Biochemist: This site on an anti-sigma factor antagonist from Thiorhodovibrio mixes oily helical surfaces with serines and basic side chains. How does a binder cover the nonpolar parts without stranding the polar ones?

The target: MMPSNGQHLDRNTNSMDILVEKQSDALVFVIKGRLDGSTAPRLQEQLISQLAAAPVVILDCAALDYISSAGLRVLLLATKECKKAKRPFGICNLQNEVQEVFKMSGFSSIIGIFDSREQALEKLVPPA

The starting 64-residue minibinder: DSENSELIIFLIAFELFKRNVKGSKNYKKEVIEFLEYFLKQGLITEKEFKELVSIFEVLADFFQ

In silico complex, binder last:
Amino acid sequence: MMPSNGQHLDRNTNSMDILVEKQSDALVFVIKGRLDGSTAPRLQEQLISQLAAAPVVILDCAALDYISSAGLRVLLLATKECKKAKRPFGICNLQNEVQEVFKMSGFSSIIGIFDSREQALEKLVPPA
Amino acid sequence: DSENSELIIFLIAFELFKRNVKGSKNYKKEVIEFLEYFLKQGLITEKEFKELVSIFEVLADFFQ
């Protein structure tokens, strides 16, 4: 029996939900919950499957409560794959404390990190 | 908690990586020794240590 579409969203784990939205020419992944060793493989699979088809990919982390080193690895791998494919990738809405540490360390020079989805769209999506 | 500590440890290790990748070819040794210290103190697990090392292997592609 084949599922007809994505009616059964967010069944990958109990601790993370992913909603995929199209906004302008961007595919926006809205992440809710925890991005850790148990959930990171799901996000990696979903991101990688979409990178070839999407002109711009944005992760919206407003509802992301936690990120581990496994989650960071997924972000780095997505960055590498998008750079290889010459497609923009960025994340937005990280909790302020995490974002400030990334800014101070210079990690943002590797991954496009934006304060808001609107900022990410403005910077990553060409004007219509 | 210990998961927040792992992230903080990663960010400090990344600063060491950036300083060493710019000034020497031994960034991997310096970062691994730093992470080994936290592994021996029980502040990260063996699984976390291996994951962190793999992150710096990926990061090297961006700087070299």

Structural biologist: Its helices 1 and 3 offer both hydrophobic and polar groups. None of these binders has been made or tested; structures and binding effects alike are computed. Each variant is built on, and compared with, the best design so far, the template.

Biochemist: Does tryptophan in place of Phe14, with tyrosine in place of Phe62, tighten or loosen binding?

Structural biologist: It is predicted to loosen it. Binder Phe14 rests against target Phe107 and Ile110, and binder Phe62 against target Thr79, Lys80 and Ile110. Larger rings may crowd these spots, but the variant has no reliable pose to inspect.

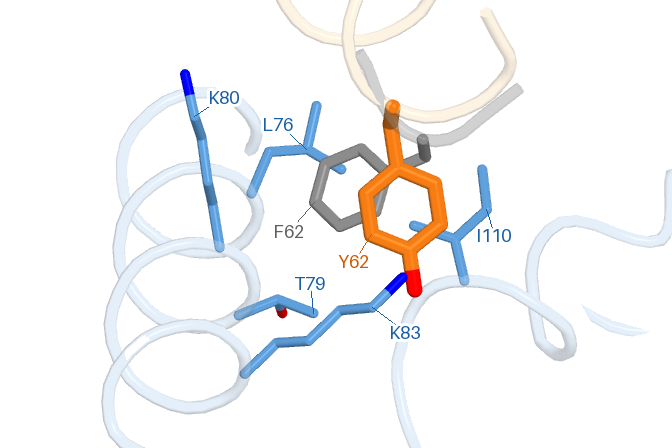
Tyrosine replaces binder Phe62 near target Thr79, Lys80 and Ile110, with the old side chain gray, the new one orange and target residues blue. Only one of the repeated predictions is pictured each time, with dashes for its possible hydrogen bonds; some don't hold up in repeat predictions, and the text doesn't count them.

Biochemist: Is the binder stickier with leucine in place of Phe10 and alanine in place of Glu51?

Structural biologist: No, it is expected to be less sticky. Binder Phe10 meets target Leu72 and Phe107, while binder Glu51 meets target Ala70. Smaller side chains might cover less surface, though their placement is uncertain.

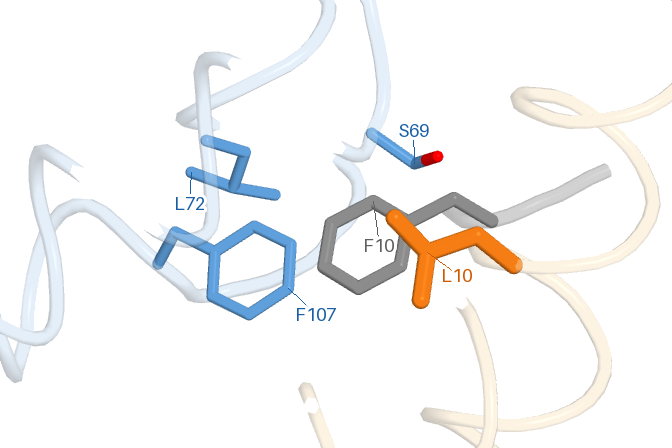
Leucine replaces binder Phe10 near target Leu72 and Phe107.

Biochemist: Verdict on histidine in place of both Glu6 and Glu51, with tyrosine in place of Phe10?

Structural biologist: Detrimental, as modelled. Binder Glu6 hydrogen-bonds to the backbone and side chain of target Ser69. Losing that carboxylate could hurt, as could a new hydroxyl near target Leu72, but no dependable structure separates the effects.

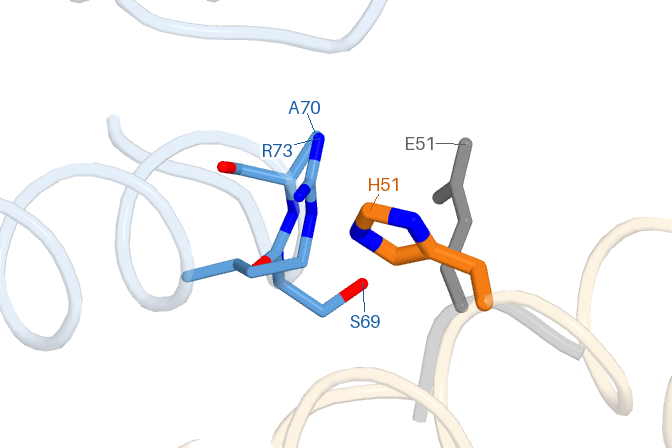
Histidine replaces binder Glu51 near target Ser69, Ala70 and Arg73.

Biochemist: Tighter or looser with aspartate in place of Glu6 and proline in place of Phe63?

Structural biologist: Looser, by prediction. The acid facing target Ser69 shortens, and the ring touching target Ile110 goes. Proline may also fray helix 3, but the complex is too uncertain to assign blame.

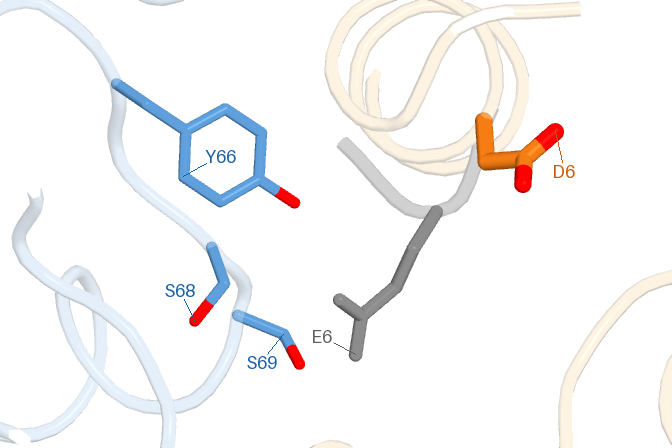
Aspartate replaces binder Glu6 near target Ser68 and Ser69.

Biochemist: Is it stickier with aspartate in place of Glu6 and arginine in place of Lys18?

Structural biologist: No, it is computed to be less sticky. The original residues hydrogen-bond to target Ser69 and the backbone of target Ser105, respectively. Both substitutions preserve charge, so geometry may matter, although the new contacts cannot be established.

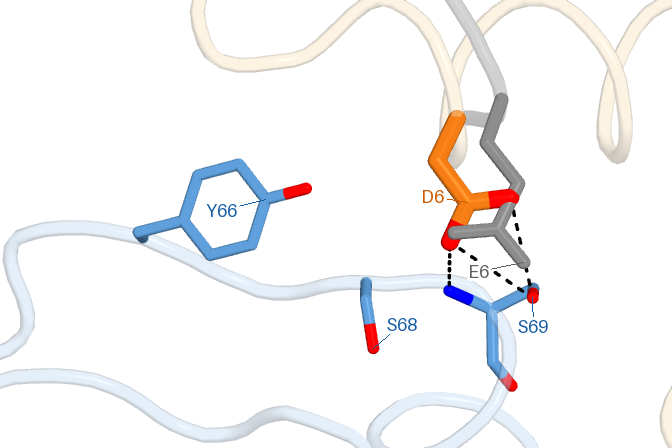
Aspartate stands in for binder Glu6 beside target Tyr66, Ser68 and Ser69.

Biochemist: Your verdict on tyrosine in place of Leu7, methionine in place of Phe14 and aspartate in place of Glu51?

Structural biologist: Predicted to be detrimental. Binder Leu7 lies against target Val98 and Phe102, and the other substitutions alter partners of target Phe107, Ile110 and Ala70. Without a credible pose, the cause stays open.

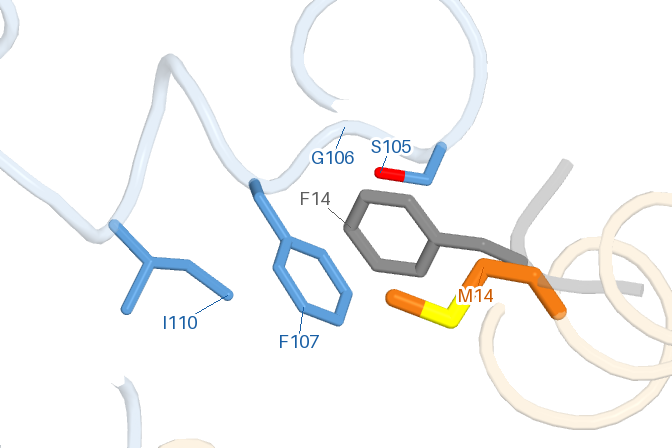
Methionine replaces binder Phe14 near target Phe107 and Ile110.

Biochemist: How tightly does it bind with glutamine in place of both Phe14 and Lys47, and tyrosine in place of Lys18?

Structural biologist: More loosely than the template, in the model. Binder Lys47 has no persistent contact, so I suspect the lost ring beside target Phe107 or the lost amine at target Ser105. No trustworthy pose confirms either.

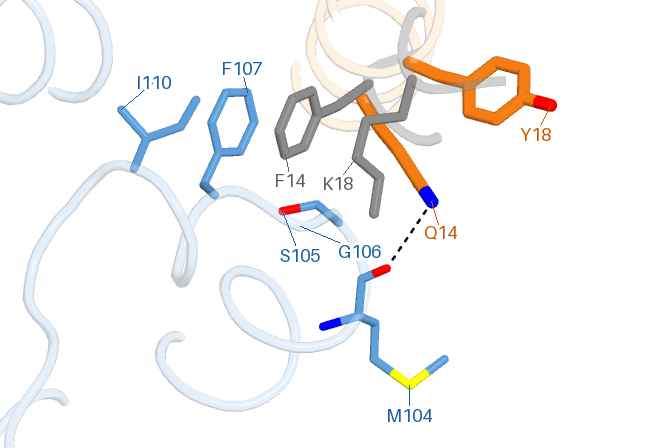
Glutamine and tyrosine replace binder Phe14 and Lys18 near target Ser105, Phe107 and Ile110.

Biochemist: Would aspartate in place of Glu51 and leucine in place of Ile55 make it stickier?

Structural biologist: Yes, far stickier by prediction, and this becomes the template. Binder Ile55 touches target Ser69 and Arg73; leucine keeps both and adds target Leu72 and Leu76. Binder Val58 also gains target Leu76, while binder Asp51 only grazes target Ser69 and Ala70. Moving the branch outward at position 55 plausibly improves the hydrophobic fit, but neither substitution appears alone.

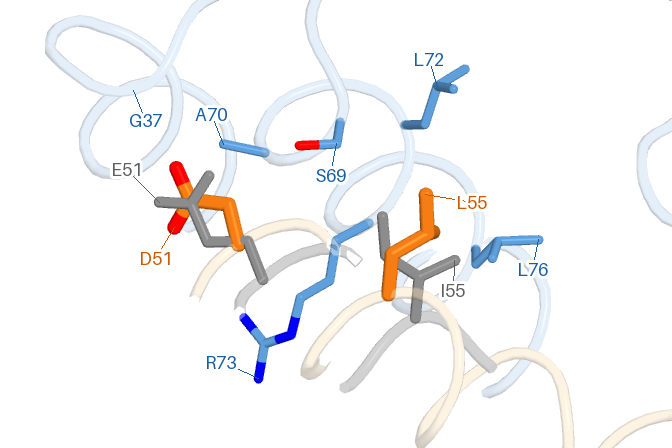
Leucine and aspartate replace binder Ile55 and Glu51 near target Ala70, Leu72 and Leu76.

Biochemist: Verdict on lysine in place of Glu6 and histidine in place of Phe10?

Structural biologist: Strongly detrimental, as computed. Lysine cannot accept hydrogen bonds from target Ser69, and histidine is a more polar partner for target Leu72 and Phe107. That is chemical inference, since no clear binding arrangement emerges.

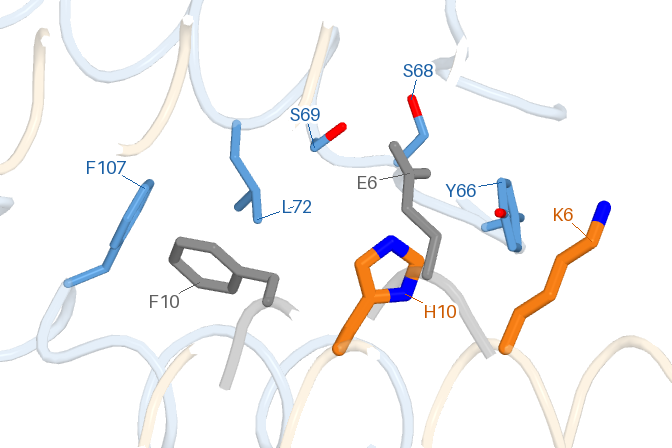
Lysine and histidine replace binder Glu6 and Phe10 near target Ser69, Leu72 and Phe107.

Biochemist: Tighter or looser with aspartate in place of Leu7, valine in place of Leu11 and asparagine in place of Leu55?

Structural biologist: Far looser, by prediction. In the template, binder Leu7 skims target Phe102, binder Leu11 meets target Val101, and binder Leu55 covers target Leu72 and Leu76. The variant cannot be placed reliably, but burying polar groups on these oily surfaces is probably costly.

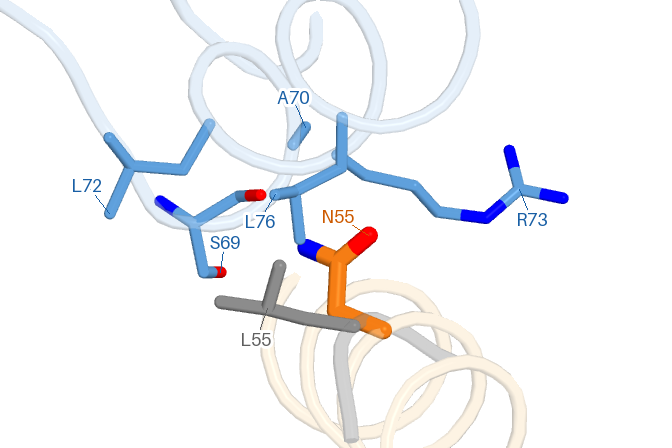
Asparagine replaces binder Leu55 near target Leu72 and Leu76, with the variant overlaid on the earlier design's pose.

Biochemist: Any stickier with glycine in place of Ser24 and tyrosine in place of Phe63?

Structural biologist: Yes, it is predicted to be stickier, and both carry forward. Binder position 24 sits in a loop with no lasting target contact before or after, and either ring at 63 touches target Ile110. The contacts do not explain the gain.

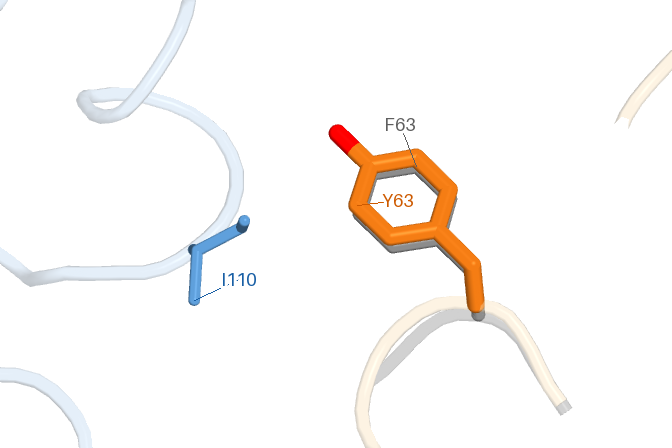
Tyrosine replaces binder Phe63 beside target Ile110.

Biochemist: Your verdict on histidine in place of Lys18 and valine in place of Phe62?

Structural biologist: Strongly detrimental in the model. Histidine loses the hydrogen bond to target Ser105's backbone. Valine keeps target Lys80 and Ile110 but misses Leu76 and Thr79, suggesting both replacements lack reach. Binder Phe14 also leaves target Phe107, although binder Phe10 gains target Ser105.

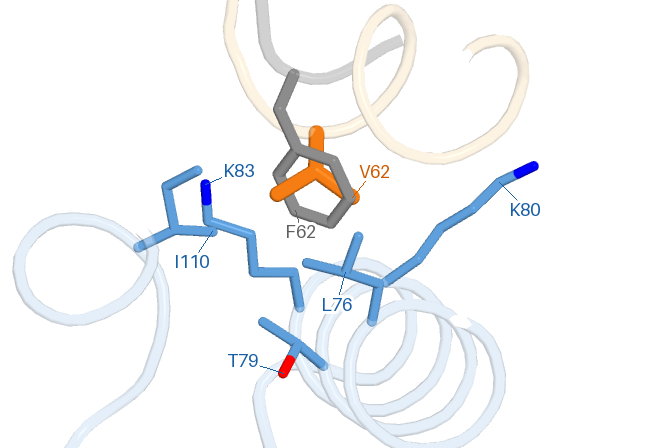
Valine replaces binder Phe62 near target Leu76, Thr79, Lys80 and Ile110.

Biochemist: Does binding tighten or loosen with aspartate in place of both Glu3 and Leu7, and methionine in place of Leu11?

Structural biologist: It is expected to loosen greatly. Binder Glu3 forms a salt bridge with target Arg34 and leans on target Tyr66; binder Leu7 brushes target Ile67, Leu72 and Val101; binder Leu11 meets target Ser105. The new pose is unresolved, but both variants with aspartate at 7 fare badly, hinting that charge is unwelcome there.

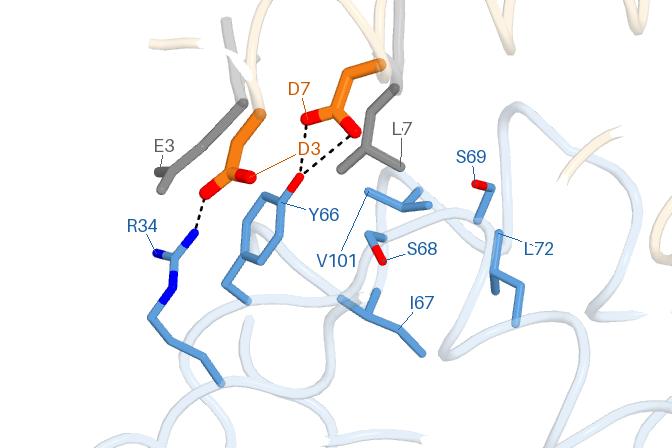
Aspartates replace binder Glu3 and Leu7 near target Arg34, Tyr66 and Val101.

Biochemist: Is it stickier with phenylalanine in place of Leu59 and leucine in place of Phe62?

Structural biologist: No, much less sticky, as computed. Both positions keep their partners, and binder Phe59 even adds target Ile110. Elsewhere, binder Glu3 loses its backbone hydrogen bond to target Tyr66, and binder Phe14 and Val58 leave target Phe107 and Arg73, respectively. Relocating the bulk may shift how both helices sit.

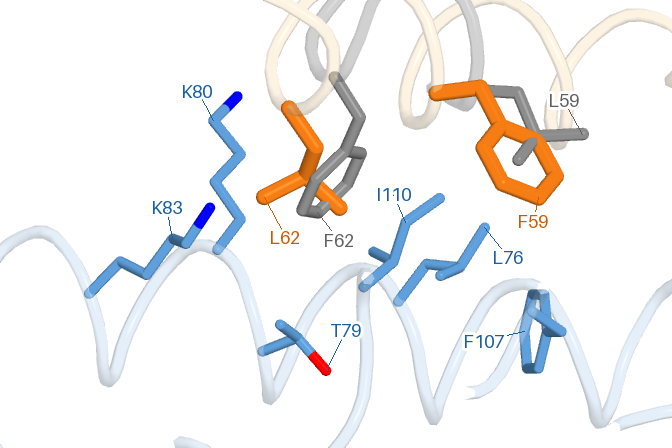
Phenylalanine and leucine replace binder Leu59 and Phe62 near target Leu76, Phe107 and Ile110.

Biochemist: Verdict on aspartate in place of Glu6, phenylalanine in place of Leu11 and leucine in place of Phe14?

Structural biologist: Beneficial by prediction, so all three enter the template. Binder Asp6 bonds to both the backbone and side chain of target Ser69, whereas the outgoing template's glutamate holds only the side chain. Binder Phe11 extends beyond target Ser105 to Val101 and Met104, while binder Leu14 keeps target Ser105 but gives up Phe107. Among other shifts, binder Ser54 gains a hydrogen bond to target Arg73 and binder Leu55 leaves target Leu72. Aspartate at 6 also occurs in two poorer variants, so its value may depend on context.

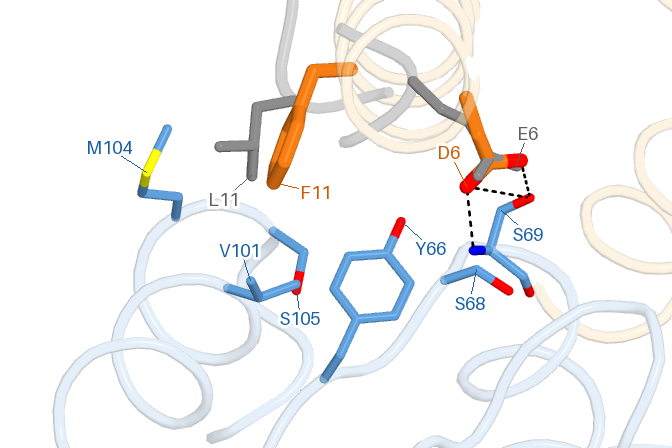
Aspartate and phenylalanine replace binder Glu6 and Leu11 near target Ser69, Val101 and Met104.

Biochemist: Tighter or looser with alanine in place of Ser5 and glutamine in place of Asp6?

Structural biologist: Much looser, as modelled. Neither residue at binder position 5 engages the target steadily, whereas glutamine loses aspartate's hydrogen bonds and hardly meets target Ser69, making it the likelier cause. Contacts with target Tyr66 and Ser68 are also lost, and new packing on target Gly37, Ser69 and Ala70 apparently fails to compensate.

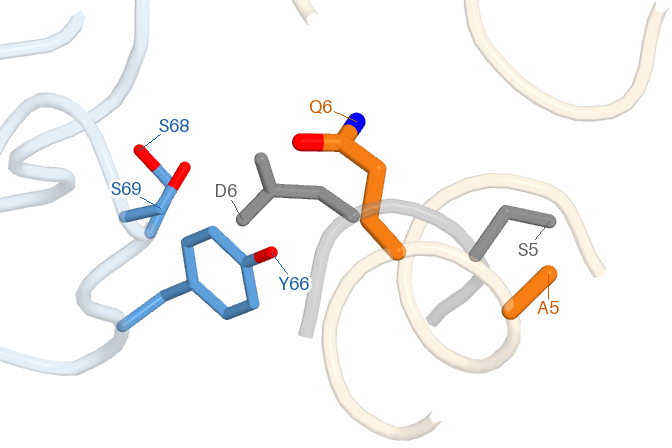
Alanine and glutamine replace binder Ser5 and Asp6 near target Tyr66, Ser68 and Ser69.

Biochemist: Which design comes out best?

Structural biologist: The current template, carrying Asp6, Phe11, Leu14, Gly24, Asp51, Leu55 and Tyr63. It is predicted to bind far better than the start, with a confidently modelled interface.

Its sequence: DSENSDLIIFFIALELFKRNVKGGKNYKKEVIEFLEYFLKQGLITEKEFKDLVSLFEVLADFYQ

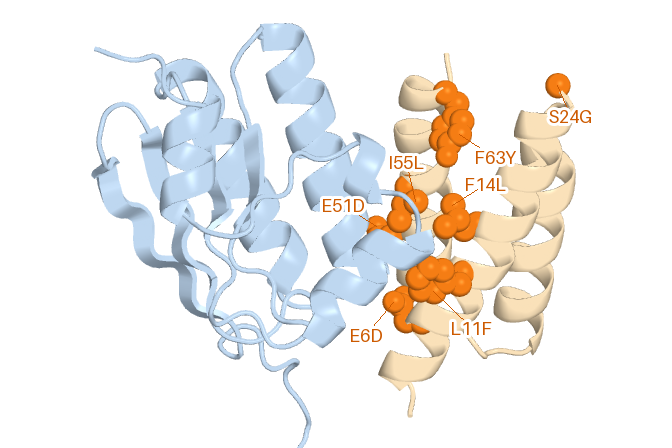
The whole final complex shows the target in pale blue, the binder in pale orange and side chains that differ from the start as orange spheres.

Biochemist: So what does this target want from a binder?

Structural biologist: The predictions favor a hydrophobic center, though grouped substitutions make each preference an inference. On helix 1, that means Phe10 against target Leu72 and Phe107, and Phe11 across target Val101 and Met104. On helix 3, it means Leu55, Val58 and Leu59 around target Leu76, with Phe62 spanning target Thr79, Lys80 and Ile110.

Around that center, they favor matched polar partners: a carboxylate at binder position 6 for target Ser69, Glu3 for target Arg34, Lys18 for the backbone of target Ser105, Ser54 for target Arg73 and Asp61 for target Lys80. They argue against removing the acid at binder position 6, putting polar residues at 7, 10 or 55, and trading the ring at 62 for a smaller side chain.